The starting design was an 82-residue minibinder set against the nitrogen fixation protein NifZ from Celerinatantimonas. A loop near the start of its chain and a helix further along both faced the target. Everything told here, structures and outcomes alike, was computed: a prediction model judged how well each sequence sat on the target, and nothing was measured in a laboratory. Each substitution was made on the current lead, meaning the best design so far, and was kept only if the modelled interaction became stronger.

Target sequence: MSNNAFSIGDEVRAIKRVYNDGSFPNAERGSLIVKKGTIGEVREMGVFLQTDVIYSVFFPEYGYAVGMRENELLAGSEPWWPSRFEFKQKVRTLCGLSVKGQLRVEHGAVGQILRVERDEQNIHYQVNFGDDKLYLIGESLLEAADESS
Starting binder sequence: SLFSDLAQQYPPPFSLRDLKDLSLEEIEKKFLEGAKKMPKEFAEMYLLDAKFMLKILHRERGYSKEEVEEIVKKVREALEKN

Modelled complex:
Amino acid sequence: MSNNAFSIGDEVRAIKRVYNDGSFPNAERGSLIVKKGTIGEVREMGVFLQTDVIYSVFFPEYGYAVGMRENELLAGSEPWWPSRFEFKQKVRTLCGLSVKGQLRVEHGAVGQILRVERDEQNIHYQVNFGDDKLYLIGESLLEAADESS
Amino acid sequence: SLFSDLAQQYPPPFSLRDLKDLSLEEIEKKFLEGAKKMPKEFAEMYLLDAKFMLKILHRERGYSKEEVEEIVKKVREALEKN
């Protein structure tokens, strides 16, 4: 998954939860300090260990800033709302999937979410089932899958 | 931890949650009180945060752009006098 670089002053949205690793003294260790979907603004940026871009993101809702990695953020202009499934989550199809009349994915097959796509009223998922293809599947056609199989 | 240095360098003045039930006049007062107390080395960061918070207030609470920009102007002036 590629993320755009962000600049100081950019509006961004957290797309992953952030928990207190002990560095926030006014919160218990392990408590949630940034909810998924929260809007913030980039204050500073730097490169940690020559490979990690770290952004200090101010979240007006909370009144504090949190260090966020590039892949934990989405540009604020991008549409977003809560989804049932997340990046890398295992899911199971509730129907067979055909391409040009040929069945490619059987009902109940387990795949992995590689992208969540949002439009005005719908969420679709790009899902891989191990065949080097990505299938665009509506939310109603998926259910969560455990690693039990 | 990496987060503790960034989180502690700048004392956040307040949050949008602290402003939930305040009038625009009361909101302006909070921003100005924060500006007067803000250490000089954080003035630019405070102004950046104030501008962003006021943008969110304009977008989400229906204050006019003119109303919030007037507060930004007063905050900038207060920071310059600090």

In the starting pose, the binder's loop laid Leu2 against the target's Ile54, Tyr10 against Arg43, Pro12 against Gly63 and Ser15 against Tyr62. Just beyond it, Leu16 and Arg17 met the target's loop at Pro60, Glu61 and Tyr62. The binder's helix spanning residues 45 to 59 supplied the rest. Its Phe52 lay over Glu11, Ile39, Gly40, Glu41 and Pro60 of the target, Asp49 formed a salt bridge with Arg43, and Lys55 and Arg59 both paired with Glu11. The target surface was therefore a mixture of greasy patches and charged residues.

The first substitution was L2F, in the binder's opening loop. The modelled interaction was essentially unchanged, so the current lead stayed as it was. Leu2 had rested on the target's Ile54, while Phe2 moved to neighbouring Val47 and Phe48. One greasy side chain had replaced another on a greasy patch, which probably explains the small effect.

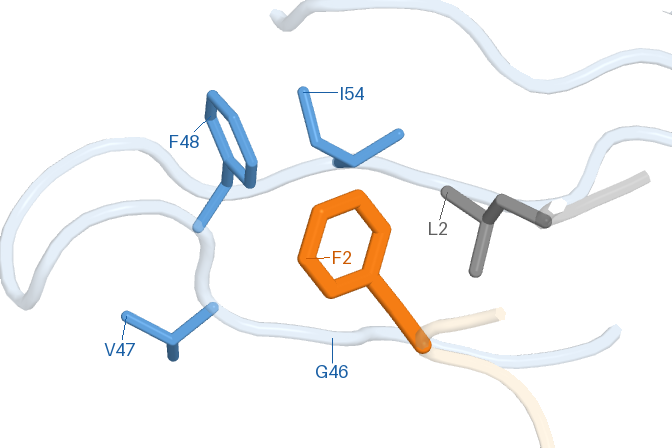
L2F, with the old side chain in gray, the new one in orange and the target's Gly46, Val47, Phe48 and Ile54 in blue; the old binder is laid onto the new pose. Here and below, any dashes link polar atoms that lie close in one sampled model; the discussion ignores those that don't recur across predictions.

Next came M45F, at the start of the binder's long contact helix. Again the modelled interaction neither gained nor lost appreciably, and the lead was kept. Met45 had lain against the target's Arg43, and Phe45 did the same. Both side chains are large and uncharged, so the exchange probably altered little.

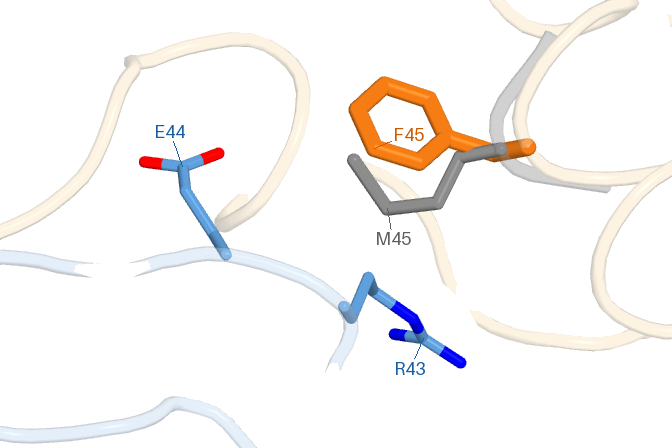
M45F beside the target's Arg43 and Glu44.

F52T changed the middle of that helix, and the modelled interaction became far weaker. The current lead was retained. Phe52 had covered five target residues: Glu11, Ile39, Gly40, Glu41 and Pro60. The model could not place the threonine variant with confidence, so its new contacts are unknown. Threonine is much smaller and more polar than phenylalanine, and probably could not fill the same space.

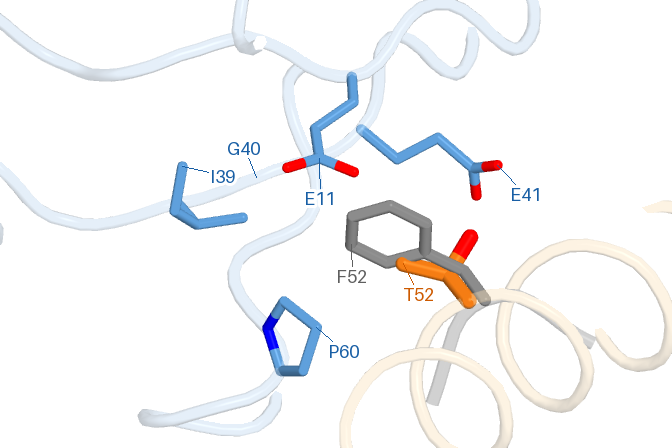
F52T near the target's Glu11, Ile39, Gly40, Glu41 and Pro60, with the variant laid onto the earlier design's pose.

D49M, one helical turn earlier, made the modelled interaction weaker, so this design was set aside too. Asp49 had formed a salt bridge with the target's Arg43 and touched Phe58, although it also sat near the like-charged Glu41. The variant had no reliable predicted pose. Methionine has no charge to offer Arg43, a likely part of the loss.

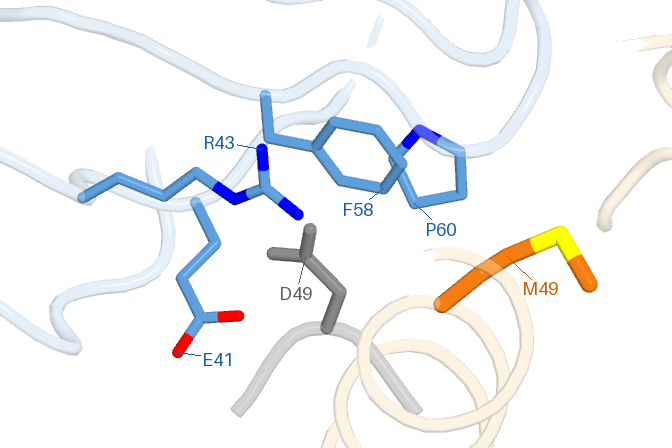
D49M near the target's Glu41, Arg43, Phe58 and Pro60.

With K55Q, further along the helix, the modelled interaction was far weaker, and the lead did not change. Lys55 had made a salt bridge with the target's Glu11. Glutamine is polar but neutral, so it could not keep that charge pairing, which probably mattered here. No trustworthy pose was available to show what the glutamine did instead.

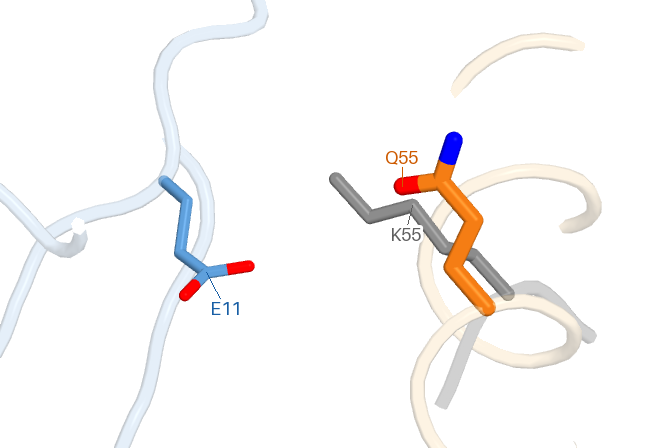
K55Q beside the target's Glu11.

D49S returned to the position facing Arg43. This time the modelled interaction held about level with that of the current lead, which stayed in place. Ser49 gave up the salt bridge but formed a hydrogen bond to the target's Arg43. Elsewhere, the binder's Ala7 and Gln8 gained contacts with the target's Ala65 and Pro25, while Leu2, Pro12 and Leu48 lost theirs with Ile54, Gly63 and Glu41. A small polar residue that still reached Arg43 may have been enough at this position.

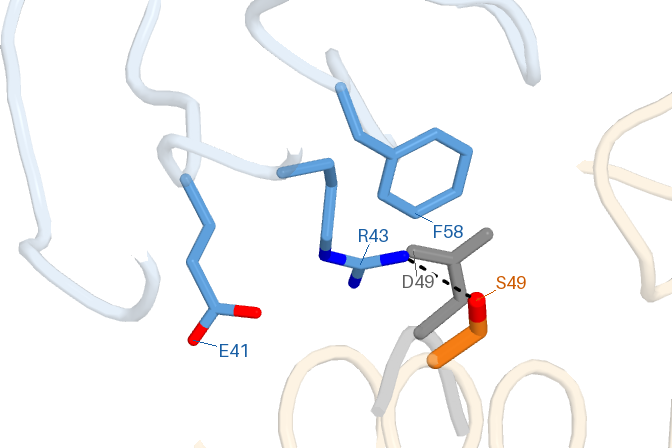
D49S near the target's Glu41, Arg43 and Phe58.

D49Q placed a longer polar side chain at the same spot, and the modelled interaction weakened. The lead was unchanged. Asp49's salt bridge with Arg43 was again at stake, but the model gave no dependable picture of what replaced it. Since serine is neutral too, lost charge alone does not account for the result; glutamine's greater size may have counted against it.

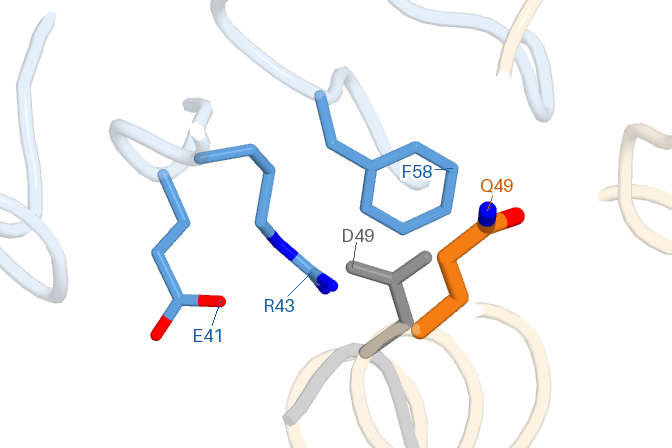
D49Q near the target's Glu41, Arg43 and Phe58.

L48R altered the neighbouring helix position, and the modelled interaction became stronger. This design became the current lead, so later substitutions were built on Arg48. Leu48 had rested against the target's Glu41. Arg48 made only light contact with Ile8, Gly9, Glu41 and Arg43, and the binder's Arg17 lost a hydrogen bond to the backbone of Glu61. A positive charge near the negative Glu41 is a plausible source of the gain, even with Arg43 close by.

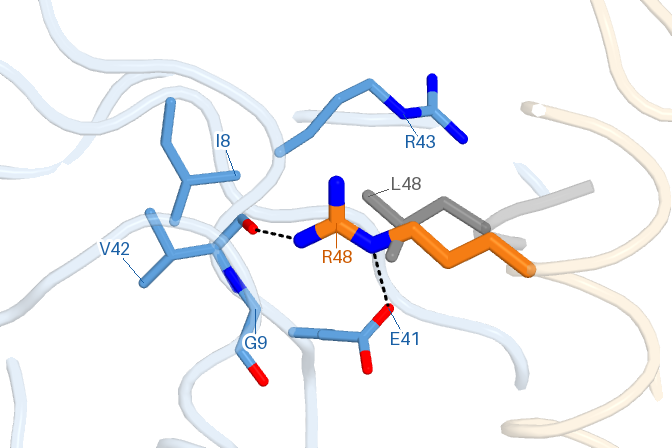
L48R near the target's Ile8, Gly9, Glu41, Val42 and Arg43.

F52K, made on the new lead, left the modelled interaction far weaker, and Phe52 was kept. That phenylalanine still covered Glu11, Ile39, Gly40, Glu41 and Pro60 of the target. Lysine is long, and its charge could in principle have suited the two glutamates, yet the variant had no confident placement. Its charged end was probably a poor substitute for a broad greasy ring.

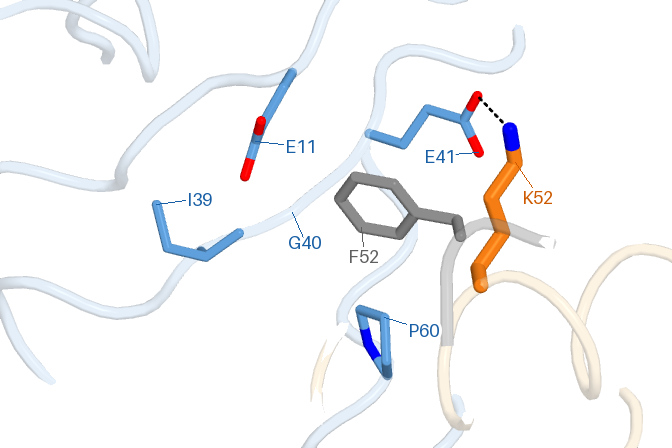
F52K near the target's Glu11, Ile39, Gly40, Glu41 and Pro60.

D49W put a very large aromatic side chain opposite Arg43. The modelled interaction was far weaker, and the current lead kept its aspartate. Asp49 had paired with the target's Arg43 and touched Phe58. How the tryptophan sat could not be predicted reliably, but its bulk was probably hard to accommodate where a compact side chain had been.

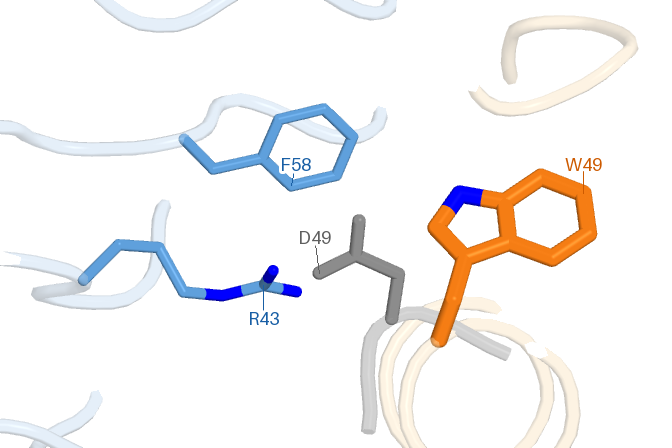
D49W near the target's Arg43 and Phe58.

R48I replaced the recently introduced arginine with a greasy residue, and the modelled interaction weakened. Arg48 therefore remained in the lead. Its light contacts with the target's Ile8, Gly9, Glu41 and Arg43 shrank to a slight touch on Glu41. Isoleucine cannot offer a positive charge to that glutamate, which fits the weaker prediction.

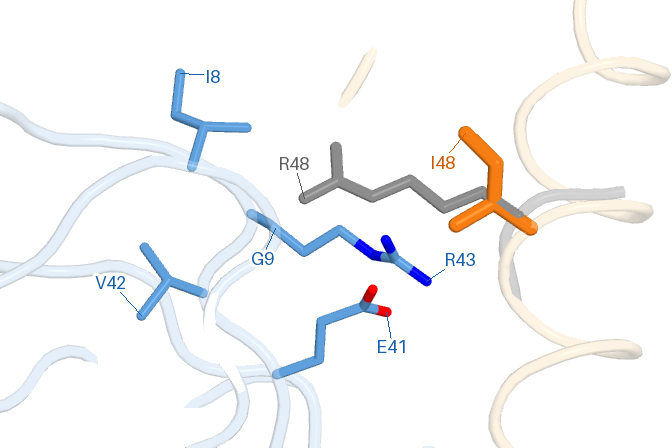
R48I near the target's Ile8, Gly9, Glu41, Val42 and Arg43.

R17Q was made where the binder's loop runs into a helix, and it produced no clear change in the modelled interaction. The lead stayed the same. Arg17 had formed a salt bridge with the target's Glu61 and touched Tyr62, but it also sat near the like-charged Lys35. Gln17 only grazed Glu61, and Leu2 lost its contact with Ile54. Losing the attraction to Glu61 may have been offset by easing the repulsion from Lys35.

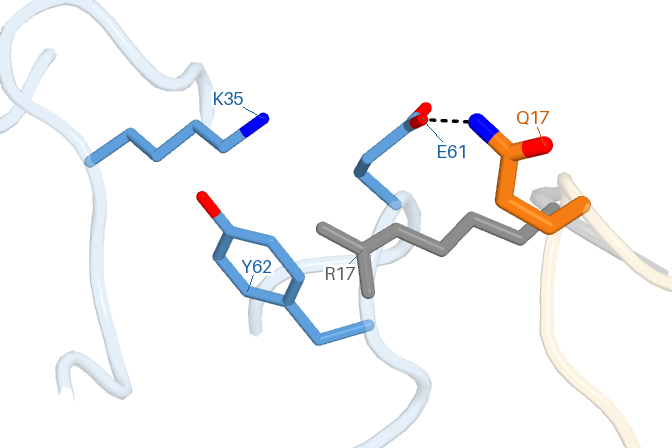
R17Q near the target's Lys35, Glu61 and Tyr62.

R59L, near the far end of the contact helix, made the modelled interaction far weaker, so Arg59 was retained. It had formed a salt bridge with the target's Glu11, the same residue that Lys55 paired with. Leucine carries no charge and could not maintain that pairing, a probable reason for the drop. The variant's own contacts could not be predicted confidently.

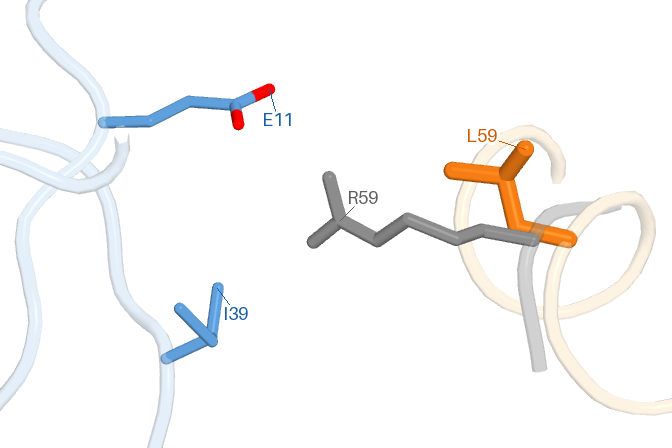
R59L near the target's Glu11 and Ile39.

F52H tried a smaller, more polar aromatic residue at the centre of the helix. The modelled interaction was again far weaker, and the lead kept Phe52 against Glu11, Ile39, Gly40, Glu41 and Pro60. Histidine also has a ring, so aromaticity alone was evidently not enough; its polarity and smaller size probably told against it. Its pose was too uncertain to read.

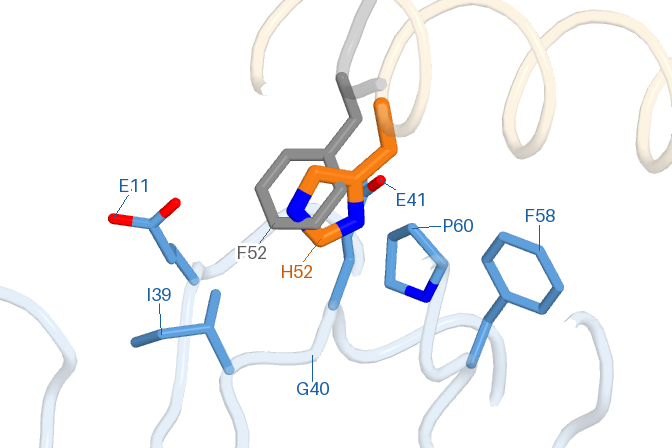
F52H near the target's Glu11, Ile39, Gly40, Glu41, Phe58 and Pro60.

P12R changed the binder's loop, and the modelled interaction became far stronger. This design took over as the current lead, now carrying both Arg12 and Arg48. Pro12 had touched the target's Phe58 and Gly63, and Arg12 kept both contacts while coming near the like-charged Arg43. Arg48 now lay against Arg43, whereas the binder's Tyr10 lost its contact with Arg43 and Arg17 its contact with Glu61. These changes do not clearly explain so large a gain.

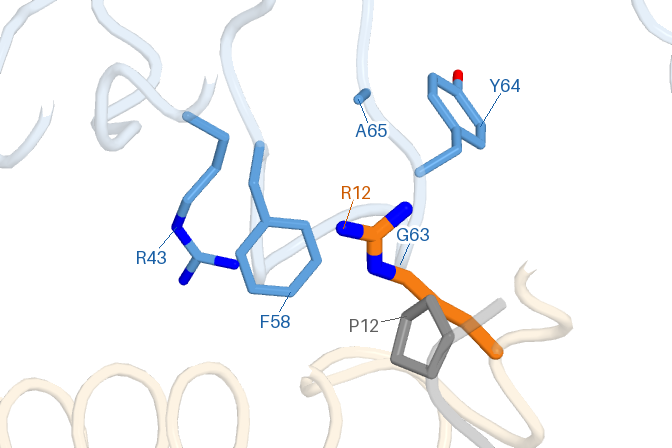
P12R near the target's Arg43, Phe58, Gly63, Tyr64 and Ala65.

L2F was then tried again, on the new lead. The modelled interaction was once more about the same, and Leu2 was kept. Leu2 now touched the target's Gly46, Phe48 and Ile54, while Phe2 rested on Val47 and Phe48. As before, this greasy patch seemed to accept either side chain.

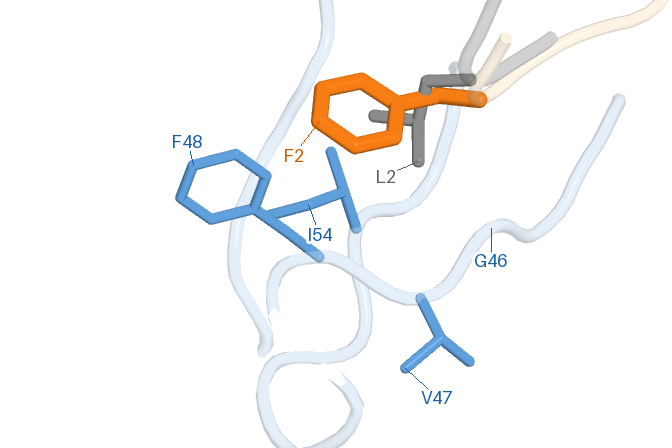
L2F, made on the later lead, near the target's Gly46, Val47, Phe48 and Ile54.

S15N, in the binder's loop, gave a weaker modelled interaction, and the current lead stood. The side chain of Ser15 had made a hydrogen bond to the backbone of the target's Glu61 and touched Tyr62. Asn15 bonded to the backbone of Tyr62 instead and touched both residues, while Arg17 regained contact with Glu61. More contact did not bring a better prediction; the larger side chain may simply have suited the spot less well.

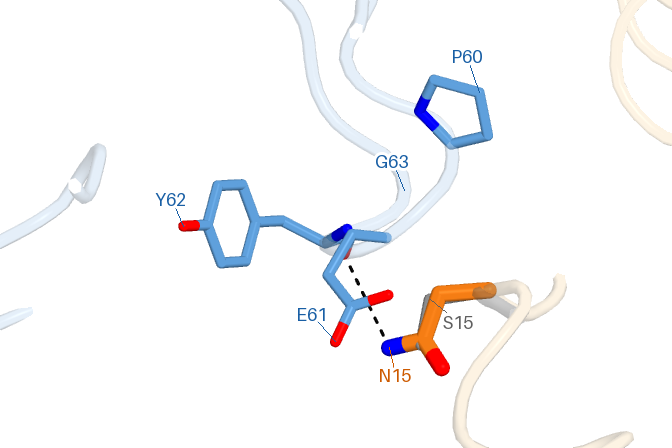
S15N near the target's Pro60, Glu61, Tyr62 and Gly63.

The best design overall was thus the starting sequence with two substitutions, L48R and P12R. Its modelled interaction was far stronger than that of the starting design, and its interface was predicted with confidence. In the final pose, Arg48 formed a salt bridge with the target's Glu41.

Final binder sequence: SLFSDLAQQYPRPFSLRDLKDLSLEEIEKKFLEGAKKMPKEFAEMYLRDAKFMLKILHRERGYSKEEVEEIVKKVREALEKN

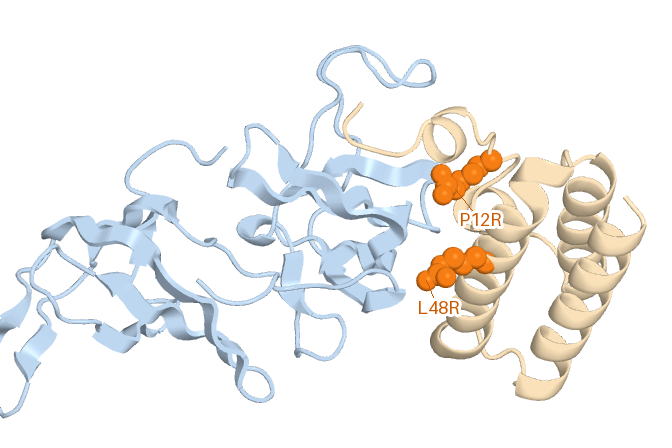
The whole final complex, with the target in pale blue, the binder in pale orange and the side chains that differ from the start shown as orange spheres.

For this target, the predictions favored a binder helix with a large greasy residue at its centre and charges matched around it. Position 52 kept phenylalanine; threonine, lysine and histidine all fared far worse there, so small or polar replacements are best avoided. Positions 55 and 59 favored positive side chains facing the target's Glu11, though only one neutral replacement was tried at each. Position 48 favored arginine near Glu41 over leucine or isoleucine.

Opposite the target's Arg43, position 49 favored something compact and polar: aspartate and serine scored alike, while methionine, glutamine and especially tryptophan did worse. In the loop, arginine was strongly preferred to proline at position 12, for reasons the contacts leave open, and serine was preferred to asparagine at position 15. Positions 2, 45 and 17 tolerated the changes tried, so they appear to offer freedom more than gain. Whether any of these designs truly binds remains to be tested.